Scientist: The target is the PNT domain of the bovine transcription factor ETV6.

Target sequence: ALRMEEDSIRLPAHLRLQPMFWSRDDVAQWLKWAENEFSLRPIDSNTFEMNGKALLLLTKEDFRYRSPHSGDVLYELLQHILKQR

Starting antibody Fv: VH: QVQLVQSGAEVKKPGASVKVSCKASGYTSTNYYINWMRQAPGQGLEWMGWIDIYDGETTYADKFQGRVTFTLDTSISTAYMELSRLRSDDTAVYYCARFHRILPFAGSGKWGQGTLVTVSS VL: DVVMTQSPLSLPVTLGQPASISCRSSQSLLDDSDNNGLHWYLQKPGQSPQLLIYLAHIQAWGVPDRFSGSGSGTDFTLKISRVEAEDVGVYYCMQSLQDPLTFGQGTKLEIK

Structure prediction before any mutation:
Amino acid sequence: ALRMEEDSIRLPAHLRLQPMFWSRDDVAQWLKWAENEFSLRPIDSNTFEMNGKALLLLTKEDFRYRSPHSGDVLYELLQHILKQR
Amino acid sequence: QVQLVQSGAEVKKPGASVKVSCKASGYTSTNYYINWMRQAPGQGLEWMGWIDIYDGETTYADKFQGRVTFTLDTSISTAYMELSRLRSDDTAVYYCARFHRILPFAGSGKWGQGTLVTVSS
Amino acid sequence: DVVMTQSPLSLPVTLGQPASISCRSSQSLLDDSDNNGLHWYLQKPGQSPQLLIYLAHIQAWGVPDRFSGSGSGTDFTLKISRVEAEDVGVYYCMQSLQDPLTFGQGTKLEIK
Repeated sequence: ALRMEEDSIRLPAHLRLQPMFWSRDDVAQWLKWAENEFSLRPIDSNTFEMNGKALLLLTKEDFRYRSPHSGDVLYELLQHILKQR
Repeated sequence: QVQLVQSGAEVKKPGASVKVSCKASGYTSTNYYINWMRQAPGQGLEWMGWIDIYDGETTYADKFQGRVTFTLDTSISTAYMELSRLRSDDTAVYYCARFHRILPFAGSGKWGQGTLVTVSS
Repeated sequence: DVVMTQSPLSLPVTLGQPASISCRSSQSLLDDSDNNGLHWYLQKPGQSPQLLIYLAHIQAWGVPDRFSGSGSGTDFTLKISRVEAEDVGVYYCMQSLQDPLTFGQGTKLEIK
């Protein structure tokens, strides 16, 4: 049977940089993309006002604190992107 | 927002085939499988398999292997499920659903409205 | 195949009272990142299933706060803090950790 979790997530072209290199605007666009991709409750644009380096310092608990409804999804999504190298 | 709209109800005789369509509109992404489920009258939900909308790769549940075929027409954002050699116990409502391909997120997608297929002599 | 077992199968509830539905899997639904591939759906009469809770705990957009999910591994619970008339229908858990995707038998919630 085909493995469901073996493939990388396919990001929009402008987000295919490693997260470490994301600007503040890239992070904002990632949040909006994730909102649509997973049908999340609207994420306030100022919830993660930071660049990719700062985003990567956040723990799962930090994501939950900042975004109680979507933080777990956002954190896991970020972990999947990071596994893609 | 994503919407999945399925083709209308069908009445078939035993031995025939049915092809149900599932058209996606709104936000699109290649990170999804189109899943097919069915629900016999008064019964629970049964997964039939999926098709990857990126490359058309399919997985069929063992029960349906050899009788079901999933296809895509990406030009019109439509997936199809064809079930052959129909029997009376194939009478069910058939659903398509867009589930995310990255586990465990697969349950986060939208379902179509369902298509009743009635198989009777 | 992962077998999903729901209880109760029939749940008559007085309007305004809490309700609780259990789902047990035949094997752990935790992935390598400690996320549970367990989801809850409500199928209202005559409608397609609608997502209520995914990843065991996360409310889908548009779902009232009175719905909550808990549990991990093999034991999961859906709770409705105050049942309303619109909550009538059949509740299903589904696991998405392994193919084939499998559903519980369903729990029919009725107002008594």

All structures and binding changes here come from a model's assessment of each variant's interface, not from measurement.

What happens with leucine in place of H:Ile102? Numbering is sequential along each chain, with H: for heavy, L: for light and no prefix for the target.

Colleague: Predicted binding is about the same. Leucine keeps isoleucine's packing against Ile9 and His80 and adds Glu6 as the pose shifts, so either isomer seems to fit.

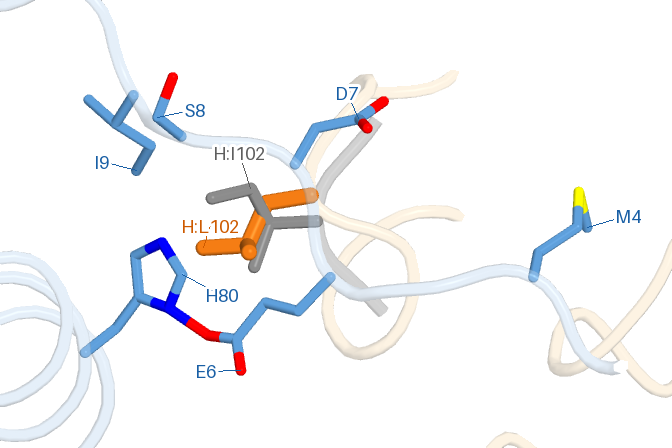
Leucine (orange) in place of H:Ile102 (gray), with target residues including Glu6, Ile9 and His80 in blue. Here and below, any dashes link polar atoms that lie close in one sampled model; only those that persist from model to model count as bonds in the text.

Scientist: What about glutamate in place of H:Asp52, arginine in place of H:His100 and tryptophan in place of H:Arg101?

Colleague: That variant is predicted to bind far worse. H:His100 originally lies against Ile9 and Phe38 and hydrogen-bonds to Glu37, while H:Arg101 forms a salt bridge with Asp7. Disrupting these could be costly, but the new pose is too uncertain to interpret.

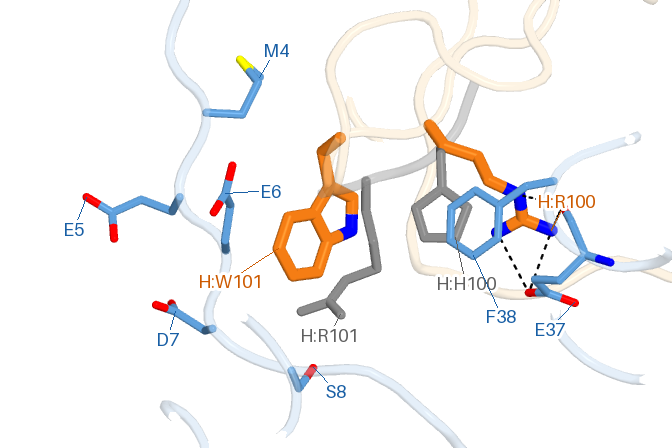
Arginine and tryptophan in place of H:His100 and H:Arg101, with Asp7, Glu37 and Phe38.

Scientist: And serine in place of L:Asp31, glycine in place of L:Ala56 and leucine in place of L:Asp99?

Colleague: Predicted binding hardly changes. Serine removes a negative charge near Glu5 but only grazes Glu76 in a shifted pose. The other two positions have little contact before or after.

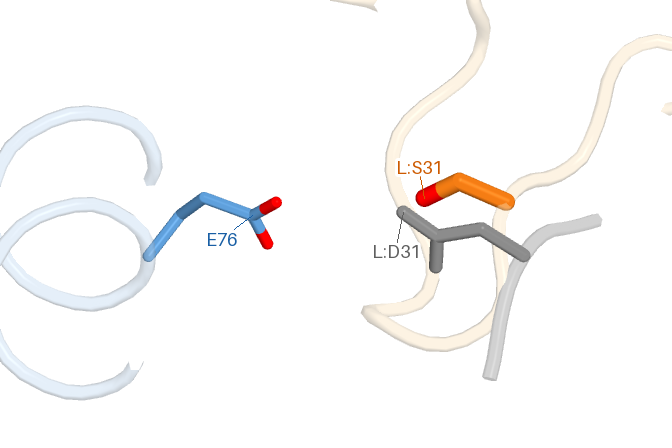
Serine in place of L:Asp31, with Glu76.

Scientist: How about leucine in place of H:Tyr33 with glycine in place of H:Glu57?

Colleague: It is predicted to bind about equally well. The pose moves, and leucine rests on Leu2 where tyrosine rests on Met4, trading one hydrophobic contact for another. Neither residue at H:57 steadily engages the target.

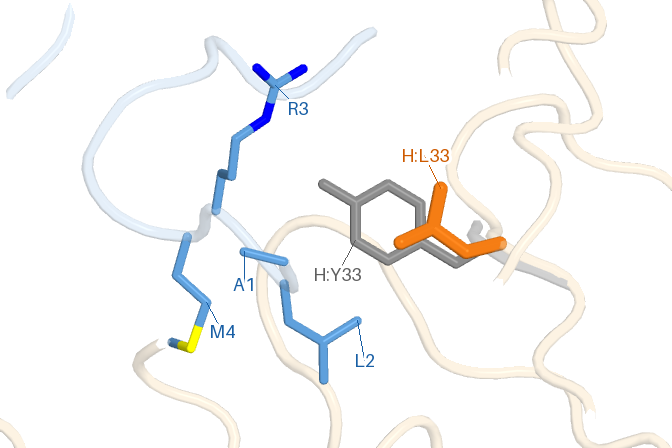
Leucine in place of H:Tyr33, with Leu2 and Met4.

Scientist: Aspartate in place of H:Thr30 and glutamate in place of H:Ala106?

Colleague: The prediction stays level. H:30 bonds to Arg10 through its backbone, which aspartate preserves. Glutamate exchanges alanine's Met4 contact for a salt bridge with Arg3, but the altered pose loses the bridge between H:Arg101 and Asp7.

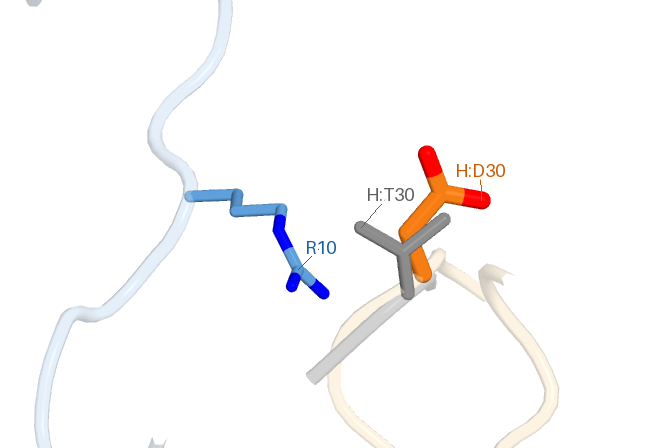
Aspartate in place of H:Thr30, with Arg10.

Scientist: What comes of lysine in place of H:Tyr27, glutamate in place of H:Asn31 and leucine in place of H:Ile102?

Colleague: The antibody is predicted to bind far worse, and no reliable pose emerges. H:Tyr27 and H:Asn31 both originally hydrogen-bond to Glu37, which a new glutamate might repel. Since the leucine alone is tolerated, suspicion falls on those two CDR-H1 substitutions.

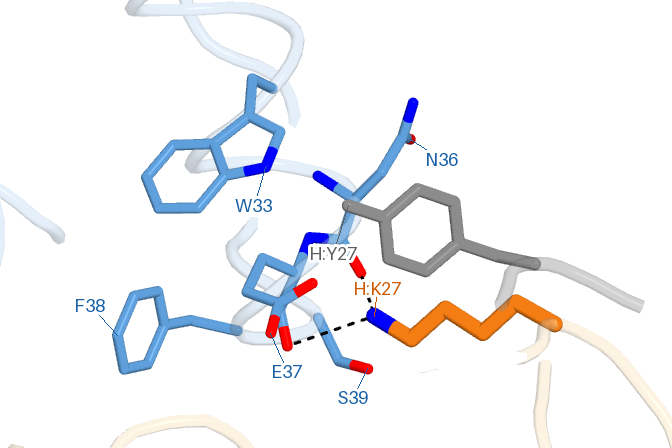
Lysine in place of H:Tyr27, with Trp33, Asn36 and Glu37.

Scientist: And threonine in place of L:Ser33?

Colleague: Binding is predicted to be similar. Serine brushes Glu76 and Lys83, while threonine, despite its extra methyl group, brushes only Glu76.

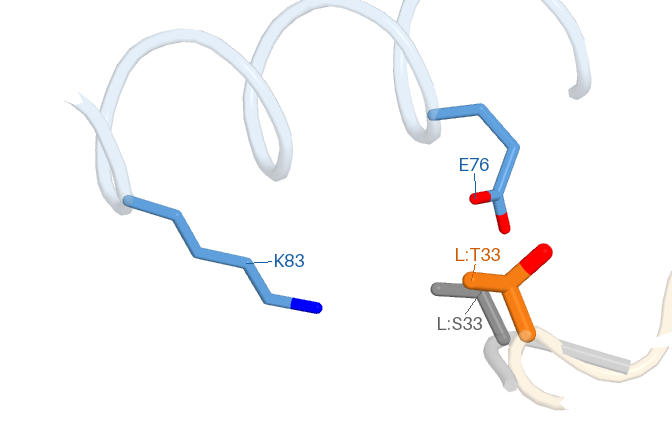
Threonine in place of L:Ser33, with Glu76 and Lys83.

Scientist: What about glutamate in place of H:Arg101 and phenylalanine in place of H:Leu103?

Colleague: This one is predicted to bind worse. Reversing the charge swaps the Asp7 salt bridge for one with Arg10, while H:103 moves from Met4 and Glu5 to Phe38, Val73 and Glu76. Both look chemically reasonable, but H:Tyr27 and H:Asn31 lose some contacts in the rearrangement, and the cause remains unclear.

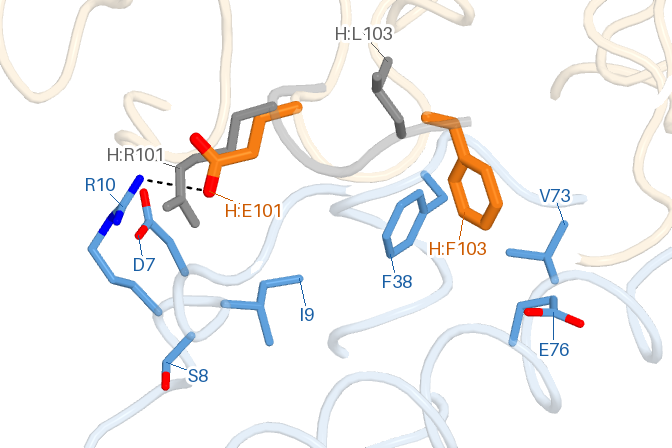
Glutamate and phenylalanine in place of H:Arg101 and H:Leu103, with Asp7, Arg10, Phe38 and Val73.

Scientist: Serine in place of L:Asn35?

Colleague: There is no real change in predicted binding. The smaller serine gives up asparagine's packing against Glu76, but keeps a hydrogen bond to it and adds one to Lys60.

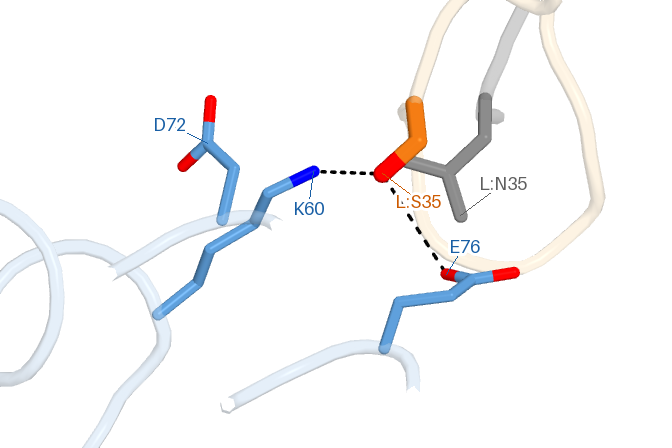
Serine in place of L:Asn35, with Lys60 and Glu76.

Scientist: How does leucine in place of L:Tyr54 fare?

Colleague: It is predicted to bind much as before. This framework tyrosine lies against Val73, which leucine scarcely reaches, suggesting that the contact is dispensable here.

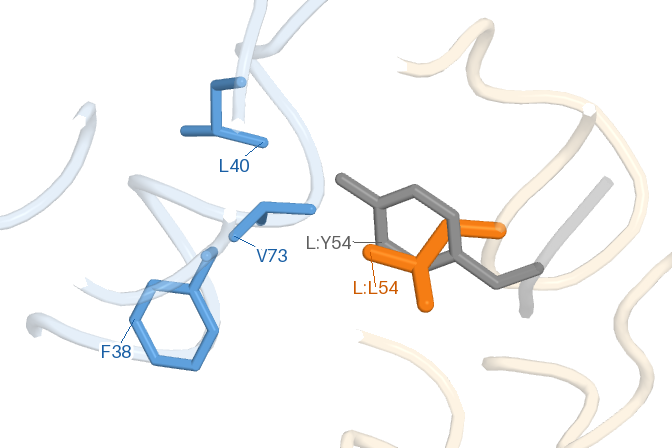
Leucine in place of L:Tyr54, with Phe38, Leu40 and Val73.

Scientist: And tryptophan in place of H:Arg101 by itself?

Colleague: It is predicted to bind worse. Tryptophan spreads across Arg3, Met4, Asp7, Ser8 and Ile9, but loses arginine's Asp7 salt bridge and its hydrogen bond to the Ser8 backbone. Broad packing apparently cannot replace those polar contacts, which glutamate also lacks.

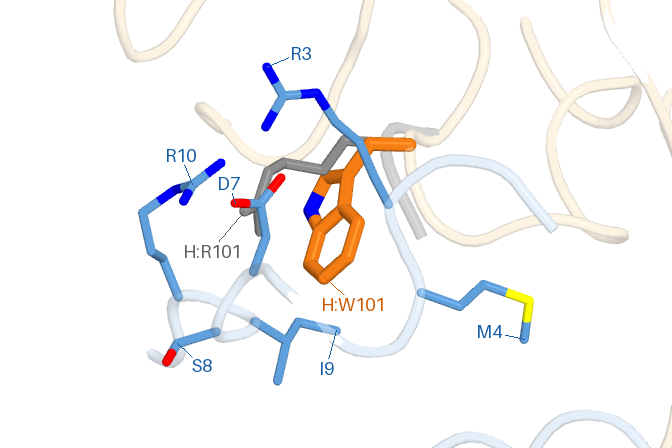
Tryptophan in place of H:Arg101, with Met4, Asp7, Ser8 and Ile9.

Scientist: Threonine in place of H:Phe99 with proline in place of L:Ala60?

Colleague: Predicted binding is essentially unchanged. Neither residue at H:99 makes lasting target contact, and proline merely skims Ser39 and Arg41, much as alanine skims Arg41.

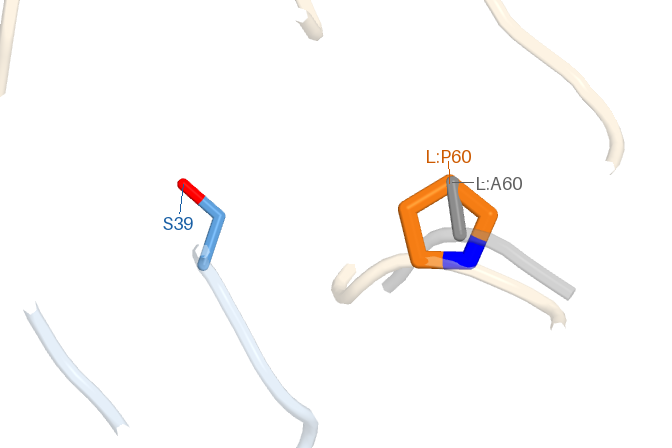
Proline in place of L:Ala60, with Ser39.

Scientist: What about arginine in place of both H:Ile53 and L:Gln59, plus phenylalanine in place of L:Ala60?

Colleague: That is predicted to bind worse, though with some doubt. Glutamine's hydrogen bond to Arg41 gives way to neighbouring positive charges, which may outweigh phenylalanine's new packing against Ser39. H:53 has no stable contact either way.

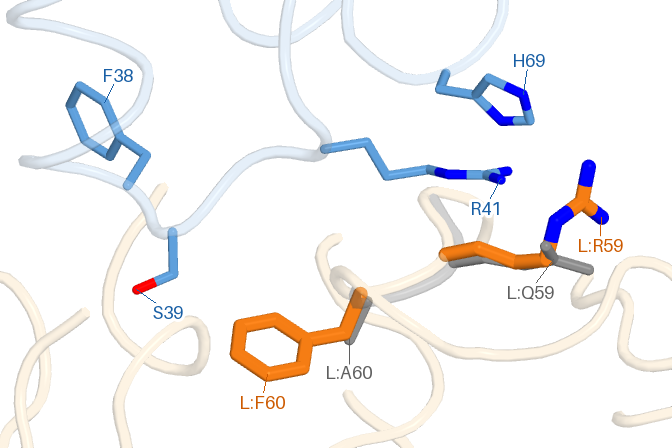
Arginine and phenylalanine in place of L:Gln59 and L:Ala60, with Ser39 and Arg41.

Scientist: Proline in place of H:Ile53, aspartate in place of H:Glu57 and isoleucine in place of H:Gly109?

Colleague: The prediction barely moves. Of these, only aspartate gains a partner, forming a salt bridge with Arg3. The pose shifts and H:Tyr27 loses its bonds to Trp33 and Glu37, perhaps cancelling any benefit.

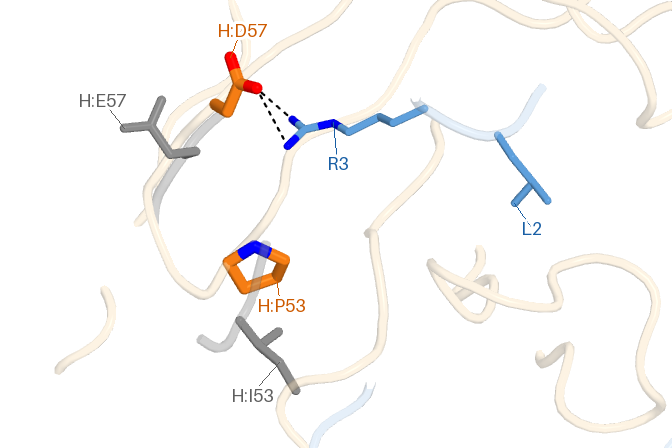
Proline and aspartate in place of H:Ile53 and H:Glu57, with Leu2 and Arg3.

Scientist: And threonine in place of L:Ser33 together with serine in place of L:Asn35?

Colleague: The variant is predicted to bind slightly better and replaces the starting antibody as the working design. L:33 goes from glancing contact to packing against Gln79, His80 and Lys83, with a hydrogen bond to His80, while L:35 loses its Glu76 bond. Neither substitution helps alone, so perhaps the smaller serine lets threonine settle against this helix.

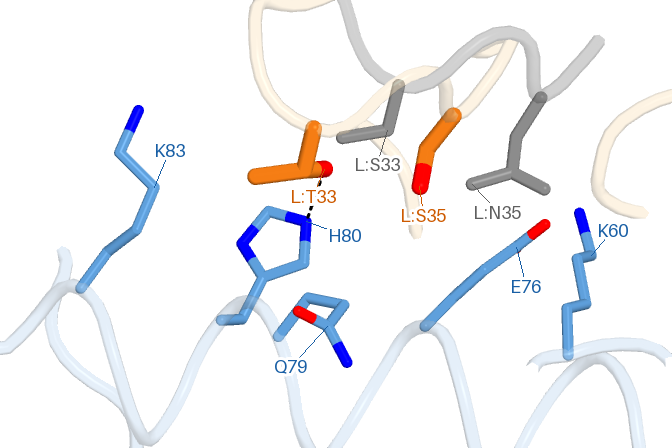
Threonine and serine in place of L:Ser33 and L:Asn35, with Glu76, Gln79, His80 and Lys83.

Scientist: What does serine in place of L:Asp32 do?

Colleague: Predicted binding roughly matches the working design. A salt bridge with Lys83 becomes a hydrogen bond, so a neutral polar partner seems sufficient.

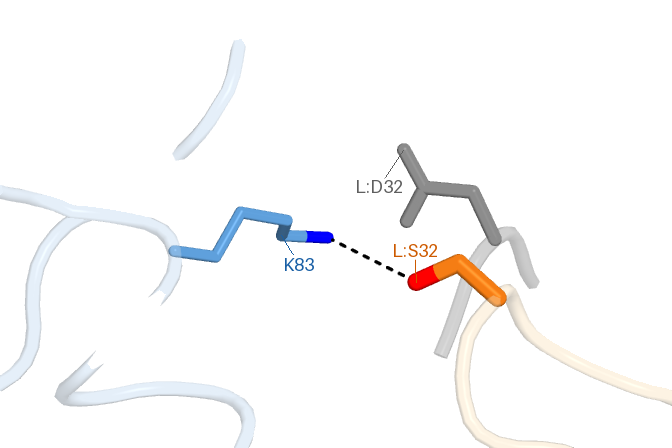
Serine in place of L:Asp32, with Lys83.

Scientist: And leucine in place of H:Tyr33 by itself?

Colleague: It is predicted to bind better and joins the working design. Neither side chain holds a target contact here, so the effect is presumably indirect. The pose shifts, bringing H:His100 onto Ile9, H:Ile102 onto His80 and H:Leu103 onto Phe38, while H:Phe105 leaves Phe38 and His80. The earlier variant with this leucine and H:Gly57 shows no gain, so context appears to matter.

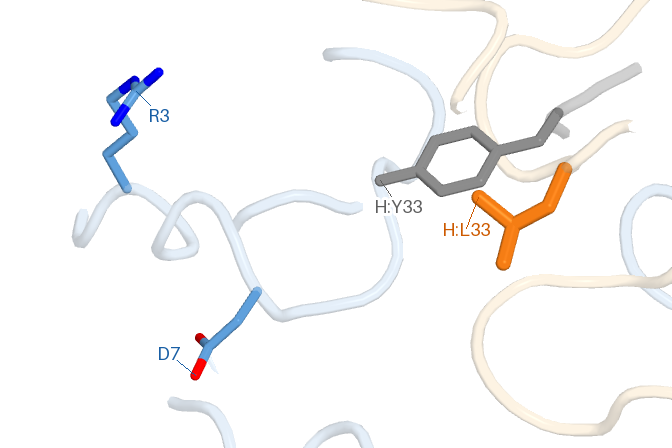
Leucine in place of H:Tyr33, with Arg3 and Asp7.

Scientist: How about proline in place of H:Gly107, asparagine in place of L:Asp31 and tyrosine in place of L:Gly37?

Colleague: This combination is predicted to bind better, and all three are kept. Proline rests against Leu40, whereas glycine only grazes Phe38 and Ser39. Asparagine replaces a negative charge beside Glu76 with a hydrogen bond, and tyrosine reaches from a previously uninvolved position to pack against and bond with that glutamate. Donors should suit its carboxylate, but no substitution can be credited separately.

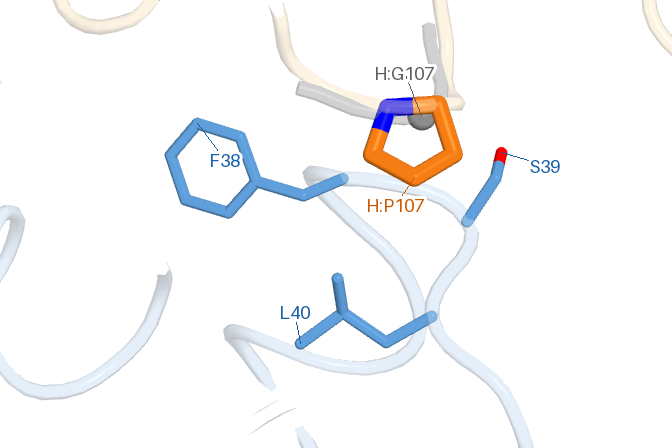
Proline in place of H:Gly107, with Phe38, Ser39 and Leu40.

Scientist: And leucine in place of H:Ile102, isoleucine in place of H:Gly109 and tyrosine in place of L:His57?

Colleague: That variant is predicted to bind worse, so the working design stands. Leucine retains Ile9 but trades packing against His80 for a hydrogen bond from its own backbone, and H:109 stays unengaged. Tyrosine bonds to Arg64 and Asp72, which histidine hardly reaches, yet L:Asn31 loses its Glu76 bond and L:Thr33 its packing against Tyr75. Those losses may outweigh the additions.

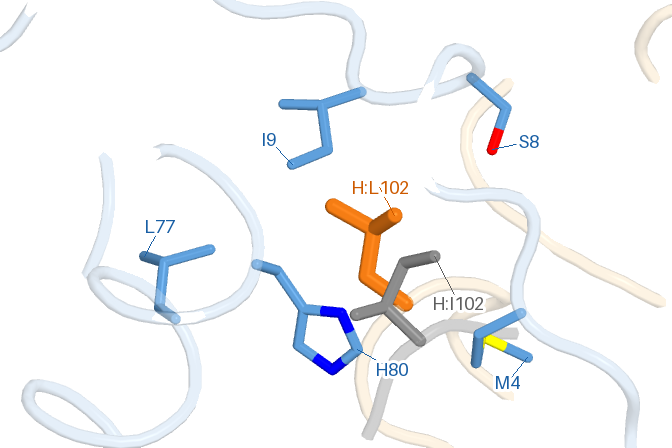
Leucine in place of H:Ile102, with Ile9, Leu77 and His80.

Scientist: Which design is best overall?

Colleague: The one carrying H:Leu33, H:Pro107, L:Asn31, L:Thr33, L:Ser35 and L:Tyr37. It is predicted to bind far better than the start, with moderate confidence in the modelled interface.

Its sequence is: VH: QVQLVQSGAEVKKPGASVKVSCKASGYTSTNYLINWMRQAPGQGLEWMGWIDIYDGETTYADKFQGRVTFTLDTSISTAYMELSRLRSDDTAVYYCARFHRILPFAPSGKWGQGTLVTVSS VL: DVVMTQSPLSLPVTLGQPASISCRSSQSLLNDTDSNYLHWYLQKPGQSPQLLIYLAHIQAWGVPDRFSGSGSGTDFTLKISRVEAEDVGVYYCMQSLQDPLTFGQGTKLEIK

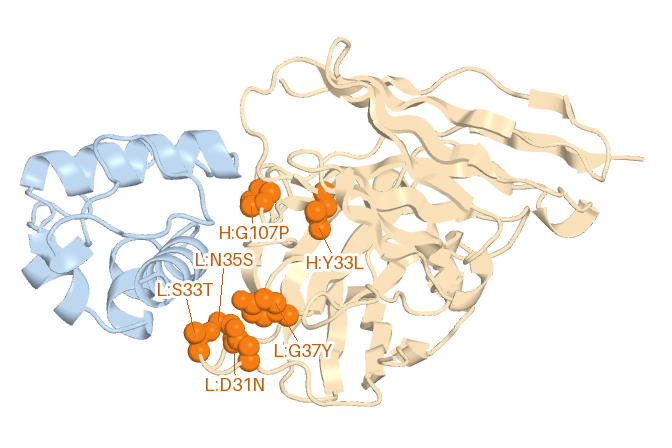
The final complex, with the target pale blue, the antibody pale orange and substituted side chains as orange spheres.

Scientist: So what does this target want from a binder?

Colleague: The predictions favor neutral hydrogen-bond donors around Glu76, at L:31, L:33, L:35 and L:37, and around Glu37, at H:Ser29, H:Asn31 and H:His100. They favor hydrophobic CDR-H3 side chains, with H:Ile102 against Ile9 and His80, H:Leu103 against Phe38 and Leu77, and H:Pro107 against Leu40. Arginine suits H:101, where it bonds to the Ser8 backbone, while Lys83 accepts aspartate or serine at L:32. Leucine at H:33 seems to help indirectly.

They argue against tryptophan at H:101 and, less certainly because those substitutions come in groups, against new charges at the positions bonding to Glu37, an acid beside Glu76 or arginine beside Arg41.